Antibody recognition of a DUF2283 protein

The antibody Fv in this study covered several strands of a DUF2283 domain-containing protein from the Leptolyngbya group, together with a short acidic loop. The surface mixed hydrophobic side chains with charged ones.

Target sequence: MQKIRYSPDVDALLIQVSDEPISHAEEDGQMILHYSKQDKLVLIEILEVQKFIAAGDDPQMIMTPEH

Starting antibody: VH: QVQLQQSGAELVKPGASVKISCKASGYGSTAPIANWVKQRPGKGLEWIGQIHLGAGTTNYNGKFKGKATLTADKSSSTAYMQFSSLTSEDSAVYFCARRSYDTFPGMDYWGQGTTLTVSS VL: DIQMTQTTSSLSASLGDRVSISCRASQDISNFLNWYQQKPDGTVKLLIHYASSLHSGVPSRFSGSGFGTDYSLTITNLEQEDIATYFCQQSGTRSLTFGAGTKLEIK

In silico complex, binder last:
Amino acid sequence: MQKIRYSPDVDALLIQVSDEPISHAEEDGQMILHYSKQDKLVLIEILEVQKFIAAGDDPQMIMTPEH
Amino acid sequence: QVQLQQSGAELVKPGASVKISCKASGYGSTAPIANWVKQRPGKGLEWIGQIHLGAGTTNYNGKFKGKATLTADKSSSTAYMQFSSLTSEDSAVYFCARRSYDTFPGMDYWGQGTTLTVSS
Amino acid sequence: DIQMTQTTSSLSASLGDRVSISCRASQDISNFLNWYQQKPDGTVKLLIHYASSLHSGVPSRFSGSGFGTDYSLTITNLEQEDIATYFCQQSGTRSLTFGAGTKLEIK
């Protein structure tokens, strides 16, 4: 699975830190931090990414590879 | 592993409101995105909207804006959908479908459906 | 909204057969295409996500393919339990849409 993914359905950027199954999550501002059963960080979710794009970056360009 | 339990069938009169619940239970109950889907008898599936249980943010199909209201209680991992001003066209089975981040965008857990009947 | 077209509304096949179900999007969805199975009792399950990724617990006789606007679901070695309606669904935008479904009957 790619380390950095854009999820268009939820407008979220997902940064994969490990491959362990997600067990629970905690909100931290514009981020949701997802943890394994052993409380290891698995995934960083960055919300409302389209608001970032008004500042110059296109998350679909980051995630959608051009082949 | 994650199981979604929806509230029971509803029989209501036109003009009424109804609130349908969807509770996640089981191991690894972190499917944070709850989608709601309408299916009229013998018909296909129609997306109503979604709520992020962690952030509380919502996104609606334009057809259902002002009709459906999505809320959640993240401490109980329960999503809610309230309909208002019901008509016979709202008679359908309503599914909740939760999306985890273990996969690419897909609704990986589905509730059993809640039958709503609107009759005069 | 992105319209999803499944031109075949129903099809009939024999046990052991191979079938393919087509799905076309009205615009490029960059492989954000999912396949669902709805059994006759109404139960819905995810089969394939991201065009070709097999969901956990789904038999390997199910596979997905395609890119851009054209996608398909292939089922090999058909079994009795495969009697169902199959829906494609795009998740390439904030507004999710389903195809109309393809009903599979086995004779």
């Amino acid at each position: 699975m790619q380390k950095i993914r854009y999820s268009p359905d939820v407008d979220a950027l997902l940064i994969q830190v490990s491959d362990e199954p997600i067990s629970h999550a905690e909100e931290d501002g514009q981020m949701i931090l997802h943890y394994s059963k052993q409380d290891k960080l698995v995934l960083i979710e960055i919300l409302e990414v389209q608001k970032f794009i008004a500042a110059g970056d296109d998350p679909q360009m980051i995630m959608t590879p051009e082949h | 592993q994650v199981q979604l339990q929806q509230s029971g069938a509803e029989l209501v009169k036109p003009g009424a409101s109804v609130k349908i619940s969807c509770k996640a239970s089981g191991y690894g109950s972190t499917a944070p995105i709850a989608n709601w889907v309408k299916q009229r008898p013998g018909k296909g599936l129609e997306w109503i909207g979604q709520i992020h249980l962690g952030a509380g943010t919502t996104n609606y199909n334009g057809k259902f804006k002002g009709k459906a209201t999505l809320t959640a209680d993240k401490s109980s991992s329960t999503a809610y959908m309230q309909f208002s001003s019901l008509t016979s066209e709202d008679s359908a089975v309503y599914f909740c479908a939760r999306r985890s981040y273990d996969t690419f965008p897909g609704m990986d857990y589905w509730g059993q459906g809640t039958t709503l009947t609107v009759s005069s | 909204d992105i319209q999803m077209t499944q031109t075949t509304s129903s099809l009939s096949a024999s046990l052991g057969d191979r079938v393919s179900i087509s799905c076309r999007a009205s615009q490029d969805i960059s492989n954000f295409l999912n396949w669902y199975q709805q059994k006759p009792d109404g139960t819905v399950k995810l089969l394939i996500h991201y065009a070709s990724s097999l969901h956990s617990g789904v038999p390997s006789r199910f596979s997905g393919s395609g890119f851009g606007t054209d996608y398909s679901l292939t089922i090999t070695n058909l079994e009795q339990e495969d009697i169902a309606t199959y829906f494609c669904q795009q998740s390439g935008t904030r507004s999710l849409t389903f195809g109309a479904g393809t009903k599979l009957e086995i004779k």

All structures and effects described here are model predictions, untested by experiment. Numbering is sequential along each chain. Antibody residues are marked heavy or light, and unmarked residues belong to the target.

At the start, heavy Tyr101 lay against target Leu14, His34, Leu43 and Glu45, while heavy Arg99 and the light chain met the loop around target Asp9. Each step modified the baseline, the best design up to that point.

Light Thr93Asn, in CDR-L3, left predicted binding about the same. Both polar side chains only grazed Pro8 and Asp9. A salt bridge from heavy Lys74 to Glu27 disappeared without evident cost, and the baseline stood.

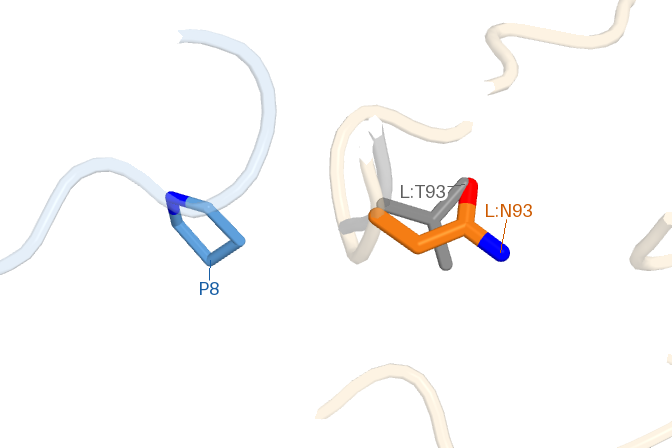
Light Thr93Asn beside target Pro8, with the old side chain gray, the new one orange and the target blue. The close-ups each come from a single predicted structure, whose polar contacts are dashed; the text goes by what most predictions agree on, which may be fewer bonds.

Heavy Ser29Ala in CDR-H1 and heavy Asp102Glu in CDR-H3 brought no clear predicted change and were not kept. Alanine, like serine, skimmed Ser23 and now also His24, while the longer acid stayed marginal to Pro21 and Ile22.

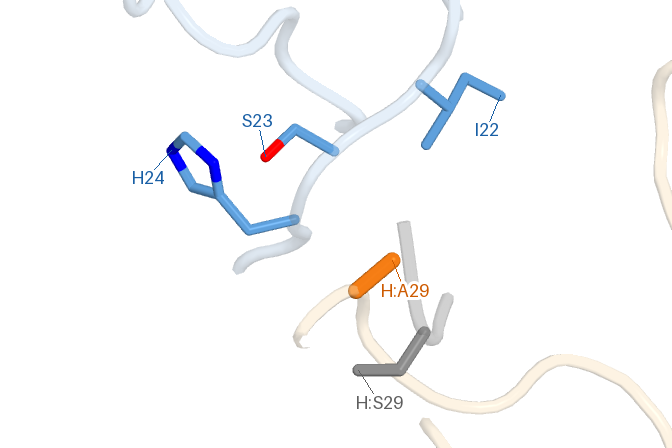
Heavy Ser29Ala with target Ile22, Ser23 and His24.

Light Gly92Ile and light Arg94Tyr, both in CDR-L3, caused a large predicted loss and were discarded. The arginine had hydrogen-bonded to the Asp9 backbone and rested against Asp9, Val10 and Asp11. The variant could not be placed reliably, so crowding by a branched residue in place of glycine remained a conjecture.

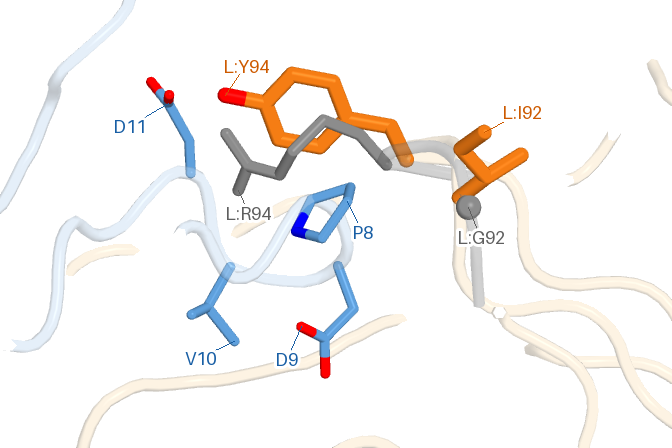
Light Gly92Ile and light Arg94Tyr, laid onto the earlier pose, with target Pro8 through Asp11.

Heavy Gln50Ala, in CDR-H2, was predicted to weaken binding greatly and was dropped. The glutamine's faint contact with Asp9 and Val10 did not explain so large an effect, and the variant's binding geometry was uncertain. Glutamine may have supported the surrounding loops.

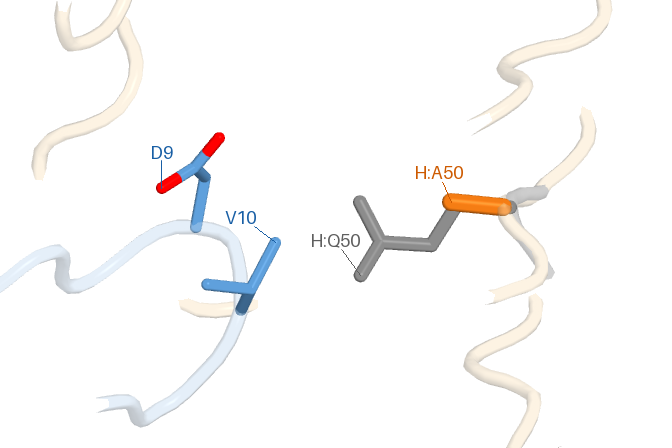
Heavy Gln50Ala, laid onto the earlier pose, with target Asp9 and Val10.

With heavy Gly54Leu, in CDR-H2, the modelled interaction got stronger. Glycine had scarcely reached Ile32, whereas leucine settled against it, probably burying hydrophobic strand surface. Although light Arg94 lost its packing against Val10, this design became the baseline.

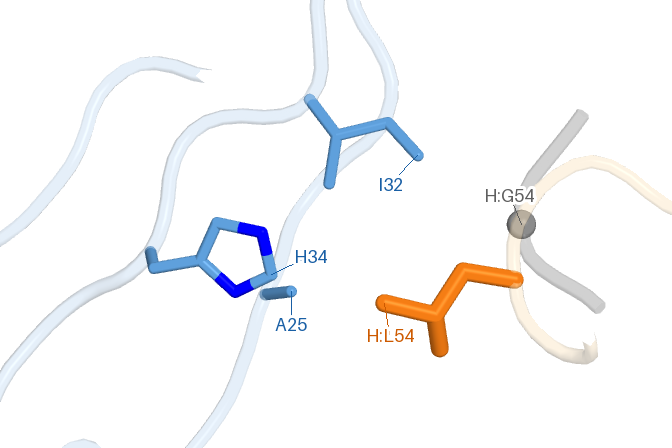
Heavy Gly54Leu with target Ala25, Ile32 and His34.

Light Gly92Ser made little difference to predicted binding and was left out. The small new side chain merely brushed Pro8 and Gln60, and light Leu96 lost its contact with Asp9.

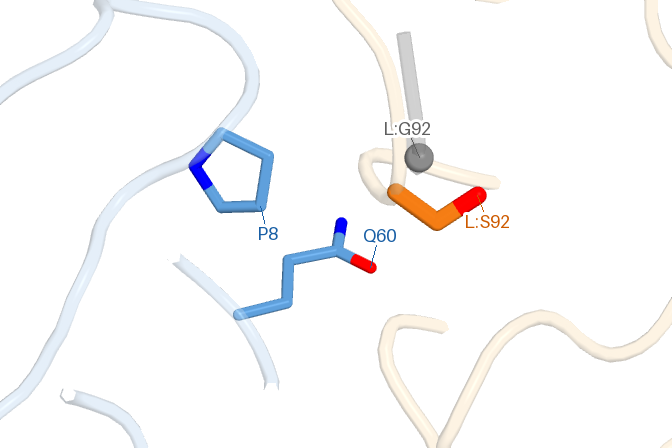
Light Gly92Ser with target Pro8 and Gln60.

Heavy Phe104Leu in CDR-H3, paired with light Arg94Asp, was predicted to be roughly neutral and was not adopted. The ring's contacts with Arg5, Tyr6 and Ser7 vanished, as did the arginine's hold on the acidic loop. New contacts, including a hydrogen bond from heavy Gln50 to the Asp9 backbone, may have compensated.

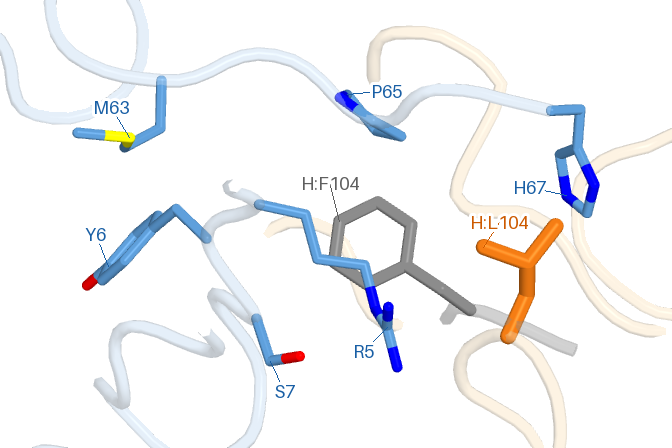
Heavy Phe104Leu with target residues including Arg5, Tyr6, Ser7 and His67.

Combining heavy Asp102Glu with light Thr93Asn left the modelled interaction about as strong as before. Glutamate hydrogen-bonded to the Ile22 backbone, where aspartate had made no lasting contact, and asparagine stayed peripheral. The new bond may only have repaid the cost of displacing water. The baseline was unchanged.

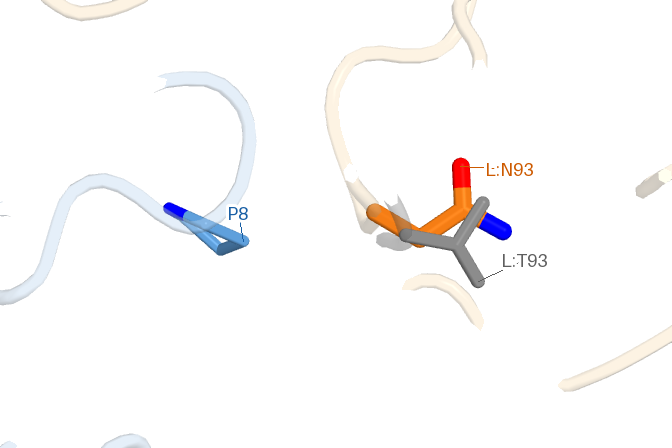
Light Thr93Asn with target Pro8.

Light Arg94Ser gave neither a predicted gain nor a loss and was set aside. Serine gave up the hydrogen bond to the Asp9 backbone and the packing against Asp9 and Asp11, suggesting that the flexible arginine had contributed little overall.

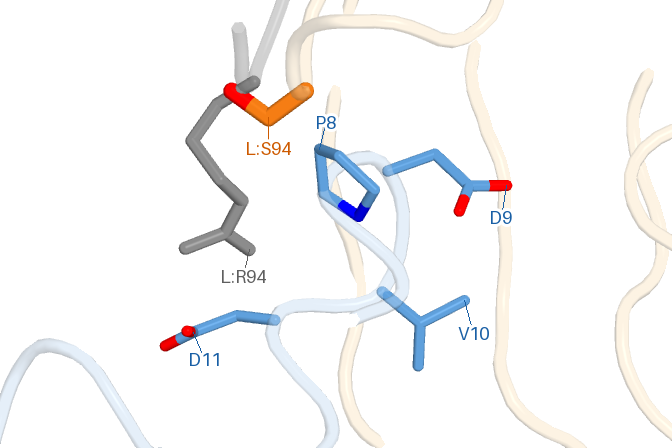
Light Arg94Ser with target Pro8, Asp9, Val10 and Asp11.

Light Thr93Ala with light Arg94Gln also held predicted binding level, and neither was retained. Both new residues sat at the fringe of Pro8 and Asp9, and the arginine's contacts again appeared dispensable.

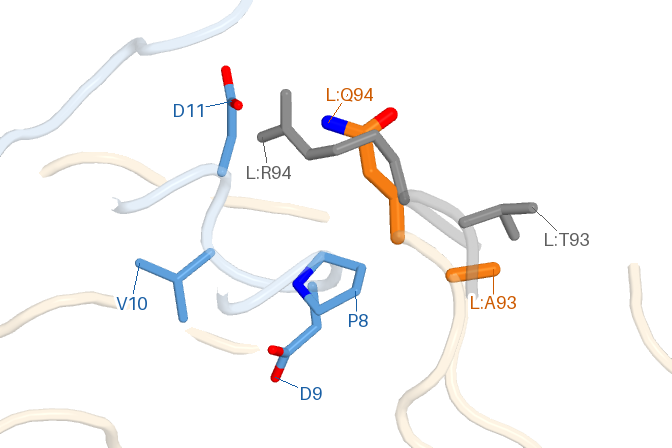
Light Thr93Ala and light Arg94Gln with target Pro8 through Asp11.

Light Phe32Tyr in CDR-L1 and light Thr93Ser together produced a predicted gain. Tyrosine kept the ring against Pro8 and added a hydrogen bond to the Tyr6 backbone, presumably through its hydroxyl. Serine formed a main-chain hydrogen bond with the Asp9 backbone, which threonine had lacked. Either could have helped, and both entered the baseline.

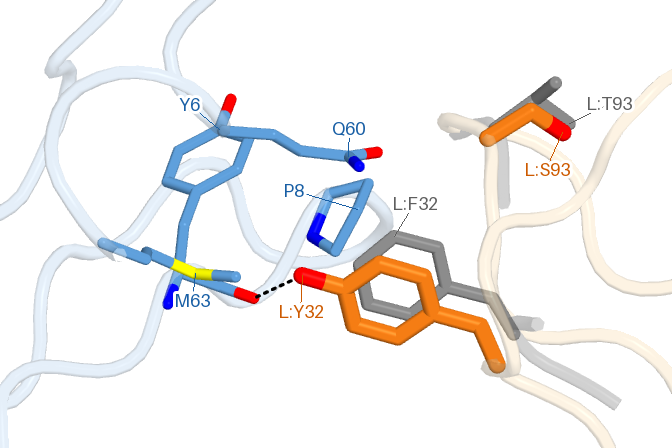
Light Phe32Tyr and light Thr93Ser with target Tyr6, Pro8, Gln60 and Met63.

Heavy Ala55Phe in CDR-H2, with light Arg94Thr, was predicted to weaken binding and was rejected. Phenylalanine packed against Gln30, Leu47 and Glu48, and threonine against Asp9, where their predecessors had made only glancing contacts. However, light Ser93 lost its backbone bond to Asp9 and heavy Phe104 left Leu14, which may have outweighed the added packing.

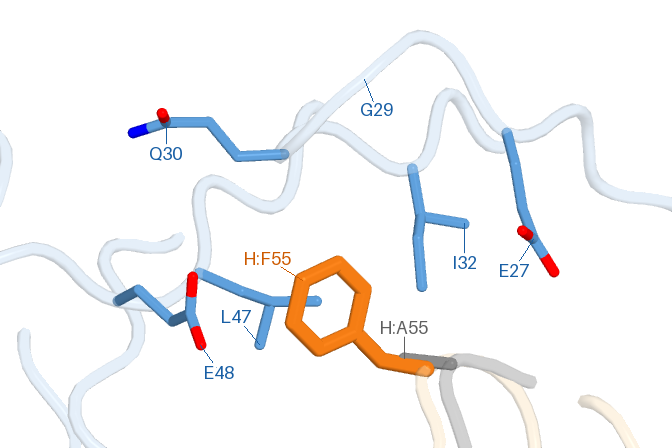
Heavy Ala55Phe with target residues including Gln30, Leu47 and Glu48.

Heavy Asn59Thr in CDR-H2 and light Tyr32Ile made the modelled interaction weaker, so the baseline stayed. Threonine lost the asparagine's hydrogen bond to the Asp9 backbone, and isoleucine kept the Pro8 contact but had no hydroxyl to offer Tyr6. Heavy Gln50 and light Ser93 also lost bonds to Asp9, suggesting an interdependent polar network.

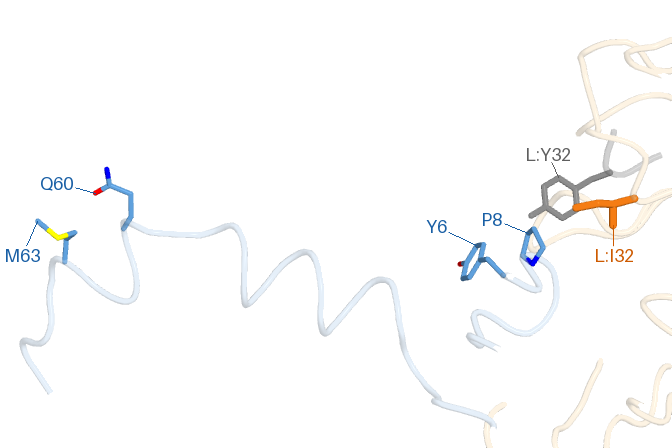
Light Tyr32Ile with target Tyr6, Pro8, Gln60 and Met63.

Heavy His52Arg in CDR-H2 and heavy Arg99Lys in CDR-H3 led to a predicted loss and were not carried forward. Lysine preserved the bonds to Ser7 and Asp9. The new arginine traded histidine's Ile32 packing and Glu45 hydrogen bond for a salt bridge to Glu45, while heavy Gln50 and heavy Asn59 lost their bonds to Asp9. The charge pair apparently did not cover these costs.

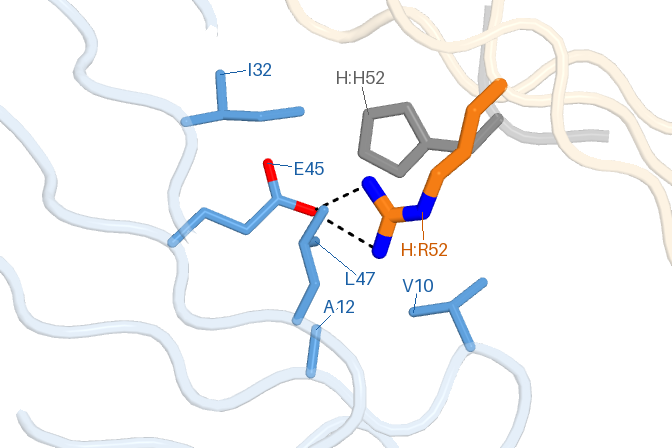
Heavy His52Arg with target residues including Ile32, Glu45 and Leu47.

Heavy Thr30Val in CDR-H1 and light Ser91Phe in CDR-L3 weakened predicted binding and were discarded. Valine lay against Ser23 where threonine had met Ile22, and the new ring engaged Pro8 and Asp9 no more than serine had. Heavy Phe104 withdrew from Ser7 and Leu14, perhaps reflecting a shifted fit.

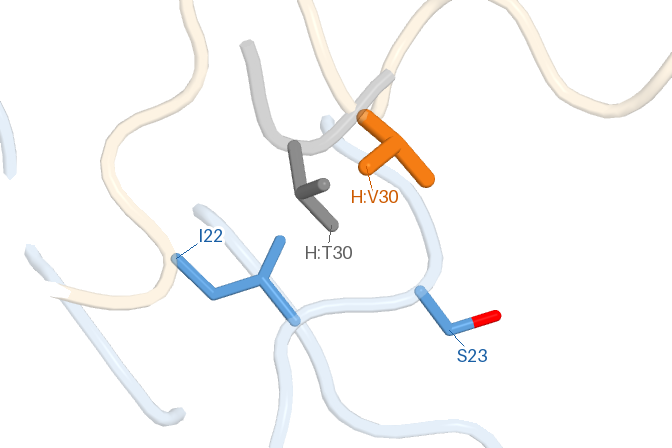
Heavy Thr30Val with target Ile22 and Ser23.

Heavy Thr57Lys in CDR-H2, together with heavy Arg99Lys, was predicted to strengthen binding. Threonine had lacked a stable partner, but the longer, positive lysine formed a salt bridge with Glu48. Heavy Lys99 maintained the bonds to Ser7 and Asp9, and heavy Asp102 gained packing against Ile22. The new bridge was a plausible cause, though neither mutation was tested alone. Both joined the baseline.

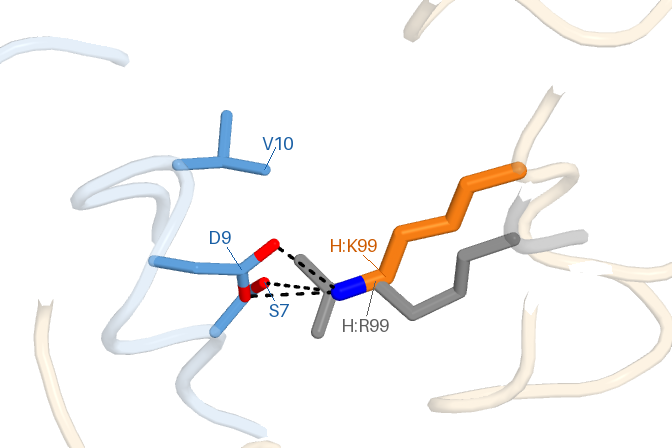
Heavy Arg99Lys with target Ser7, Asp9 and Val10.

Heavy Phe104Ile with light Gly92Ala gave a predicted loss and was not kept. The ring had spanned Arg5, Ser7 and Leu14, whereas isoleucine reached only Arg5. Alanine remained marginal to Pro8. Heavy Gln50 and heavy Asn59 also lost their bonds to Asp9, and either mutation could have been responsible.

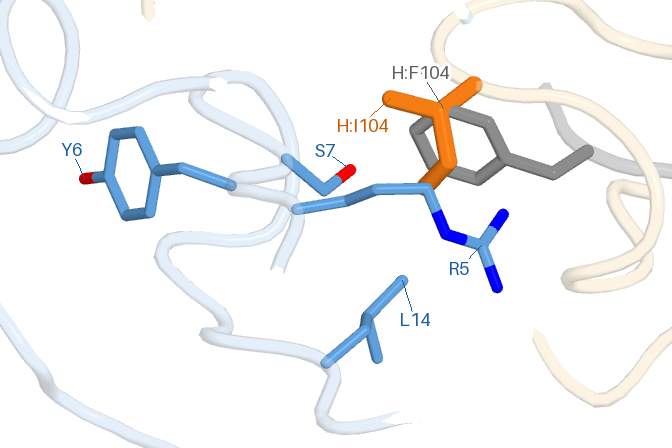
Heavy Phe104Ile with target Arg5, Tyr6, Ser7 and Leu14.

With heavy Asn59Asp and the CDR-L3 mutation light Leu96Ala, the modelled interaction got weaker, and the baseline held. Aspartate lost the hydrogen bond to the Asp9 backbone and may have been repelled by that residue's negative charge. Alanine removed the leucine's packing against the same residue.

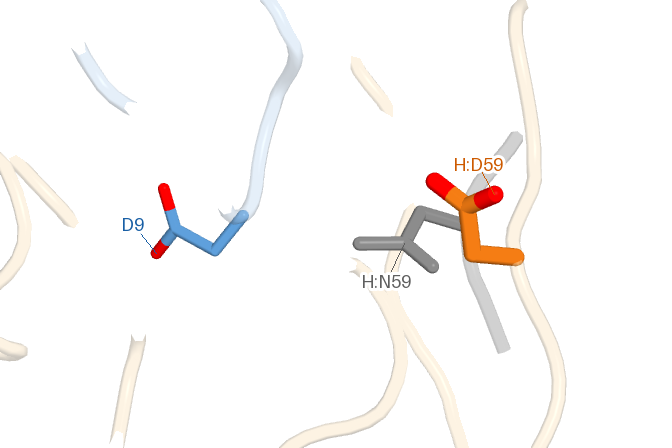
Heavy Asn59Asp with target Asp9.

The best design carried heavy Gly54Leu, heavy Thr57Lys, heavy Arg99Lys, light Phe32Tyr and light Thr93Ser. It showed a large predicted gain over the start, with a confidently modelled interface.

Final antibody: VH: QVQLQQSGAELVKPGASVKISCKASGYGSTAPIANWVKQRPGKGLEWIGQIHLLAGKTNYNGKFKGKATLTADKSSSTAYMQFSSLTSEDSAVYFCARKSYDTFPGMDYWGQGTTLTVSS VL: DIQMTQTTSSLSASLGDRVSISCRASQDISNYLNWYQQKPDGTVKLLIHYASSLHSGVPSRFSGSGFGTDYSLTITNLEQEDIATYFCQQSGSRSLTFGAGTKLEIK

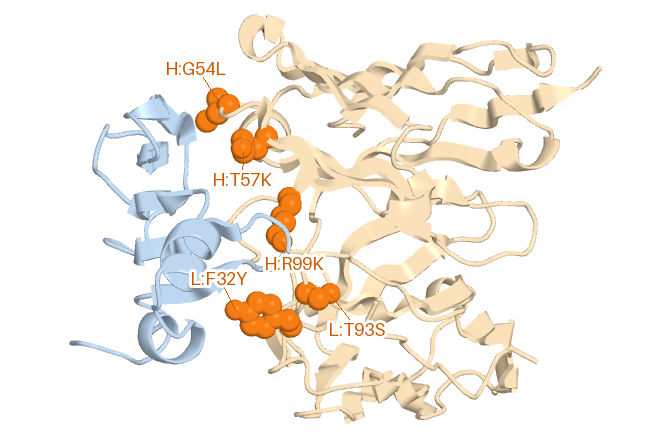
The final complex, with the target pale blue, the antibody pale orange and side chains that differ from the start as orange spheres.

At the target's acidic loop, the predictions favored a polar network around Asp9: a positive residue at heavy 99, neutral amides at heavy 50 and 59, and the backbone of light Ser93, with light Leu96 packed alongside. Nearby, light Tyr32 offered a ring to Pro8 and a hydrogen bond to Tyr6. On the strands they favored leucine at heavy 54 against Ile32 and retained the rings of heavy His52, heavy Tyr101 (never varied) and heavy Phe104, although leucine was tolerated at heavy 104 in one pairing. Lysine at heavy 57 complemented Glu48.

Light 94 accepted several polar replacements. The predictions argued against trimming heavy Gln50 to alanine and, less certainly because the mutations came in pairs, against bulk at light 91, light 92 or heavy 55 and an acid at heavy 59. Added contacts were generally not favored when they came at the expense of the hydrogen bonds that heavy Gln50, heavy Asn59 and light Ser93 made to target Asp9.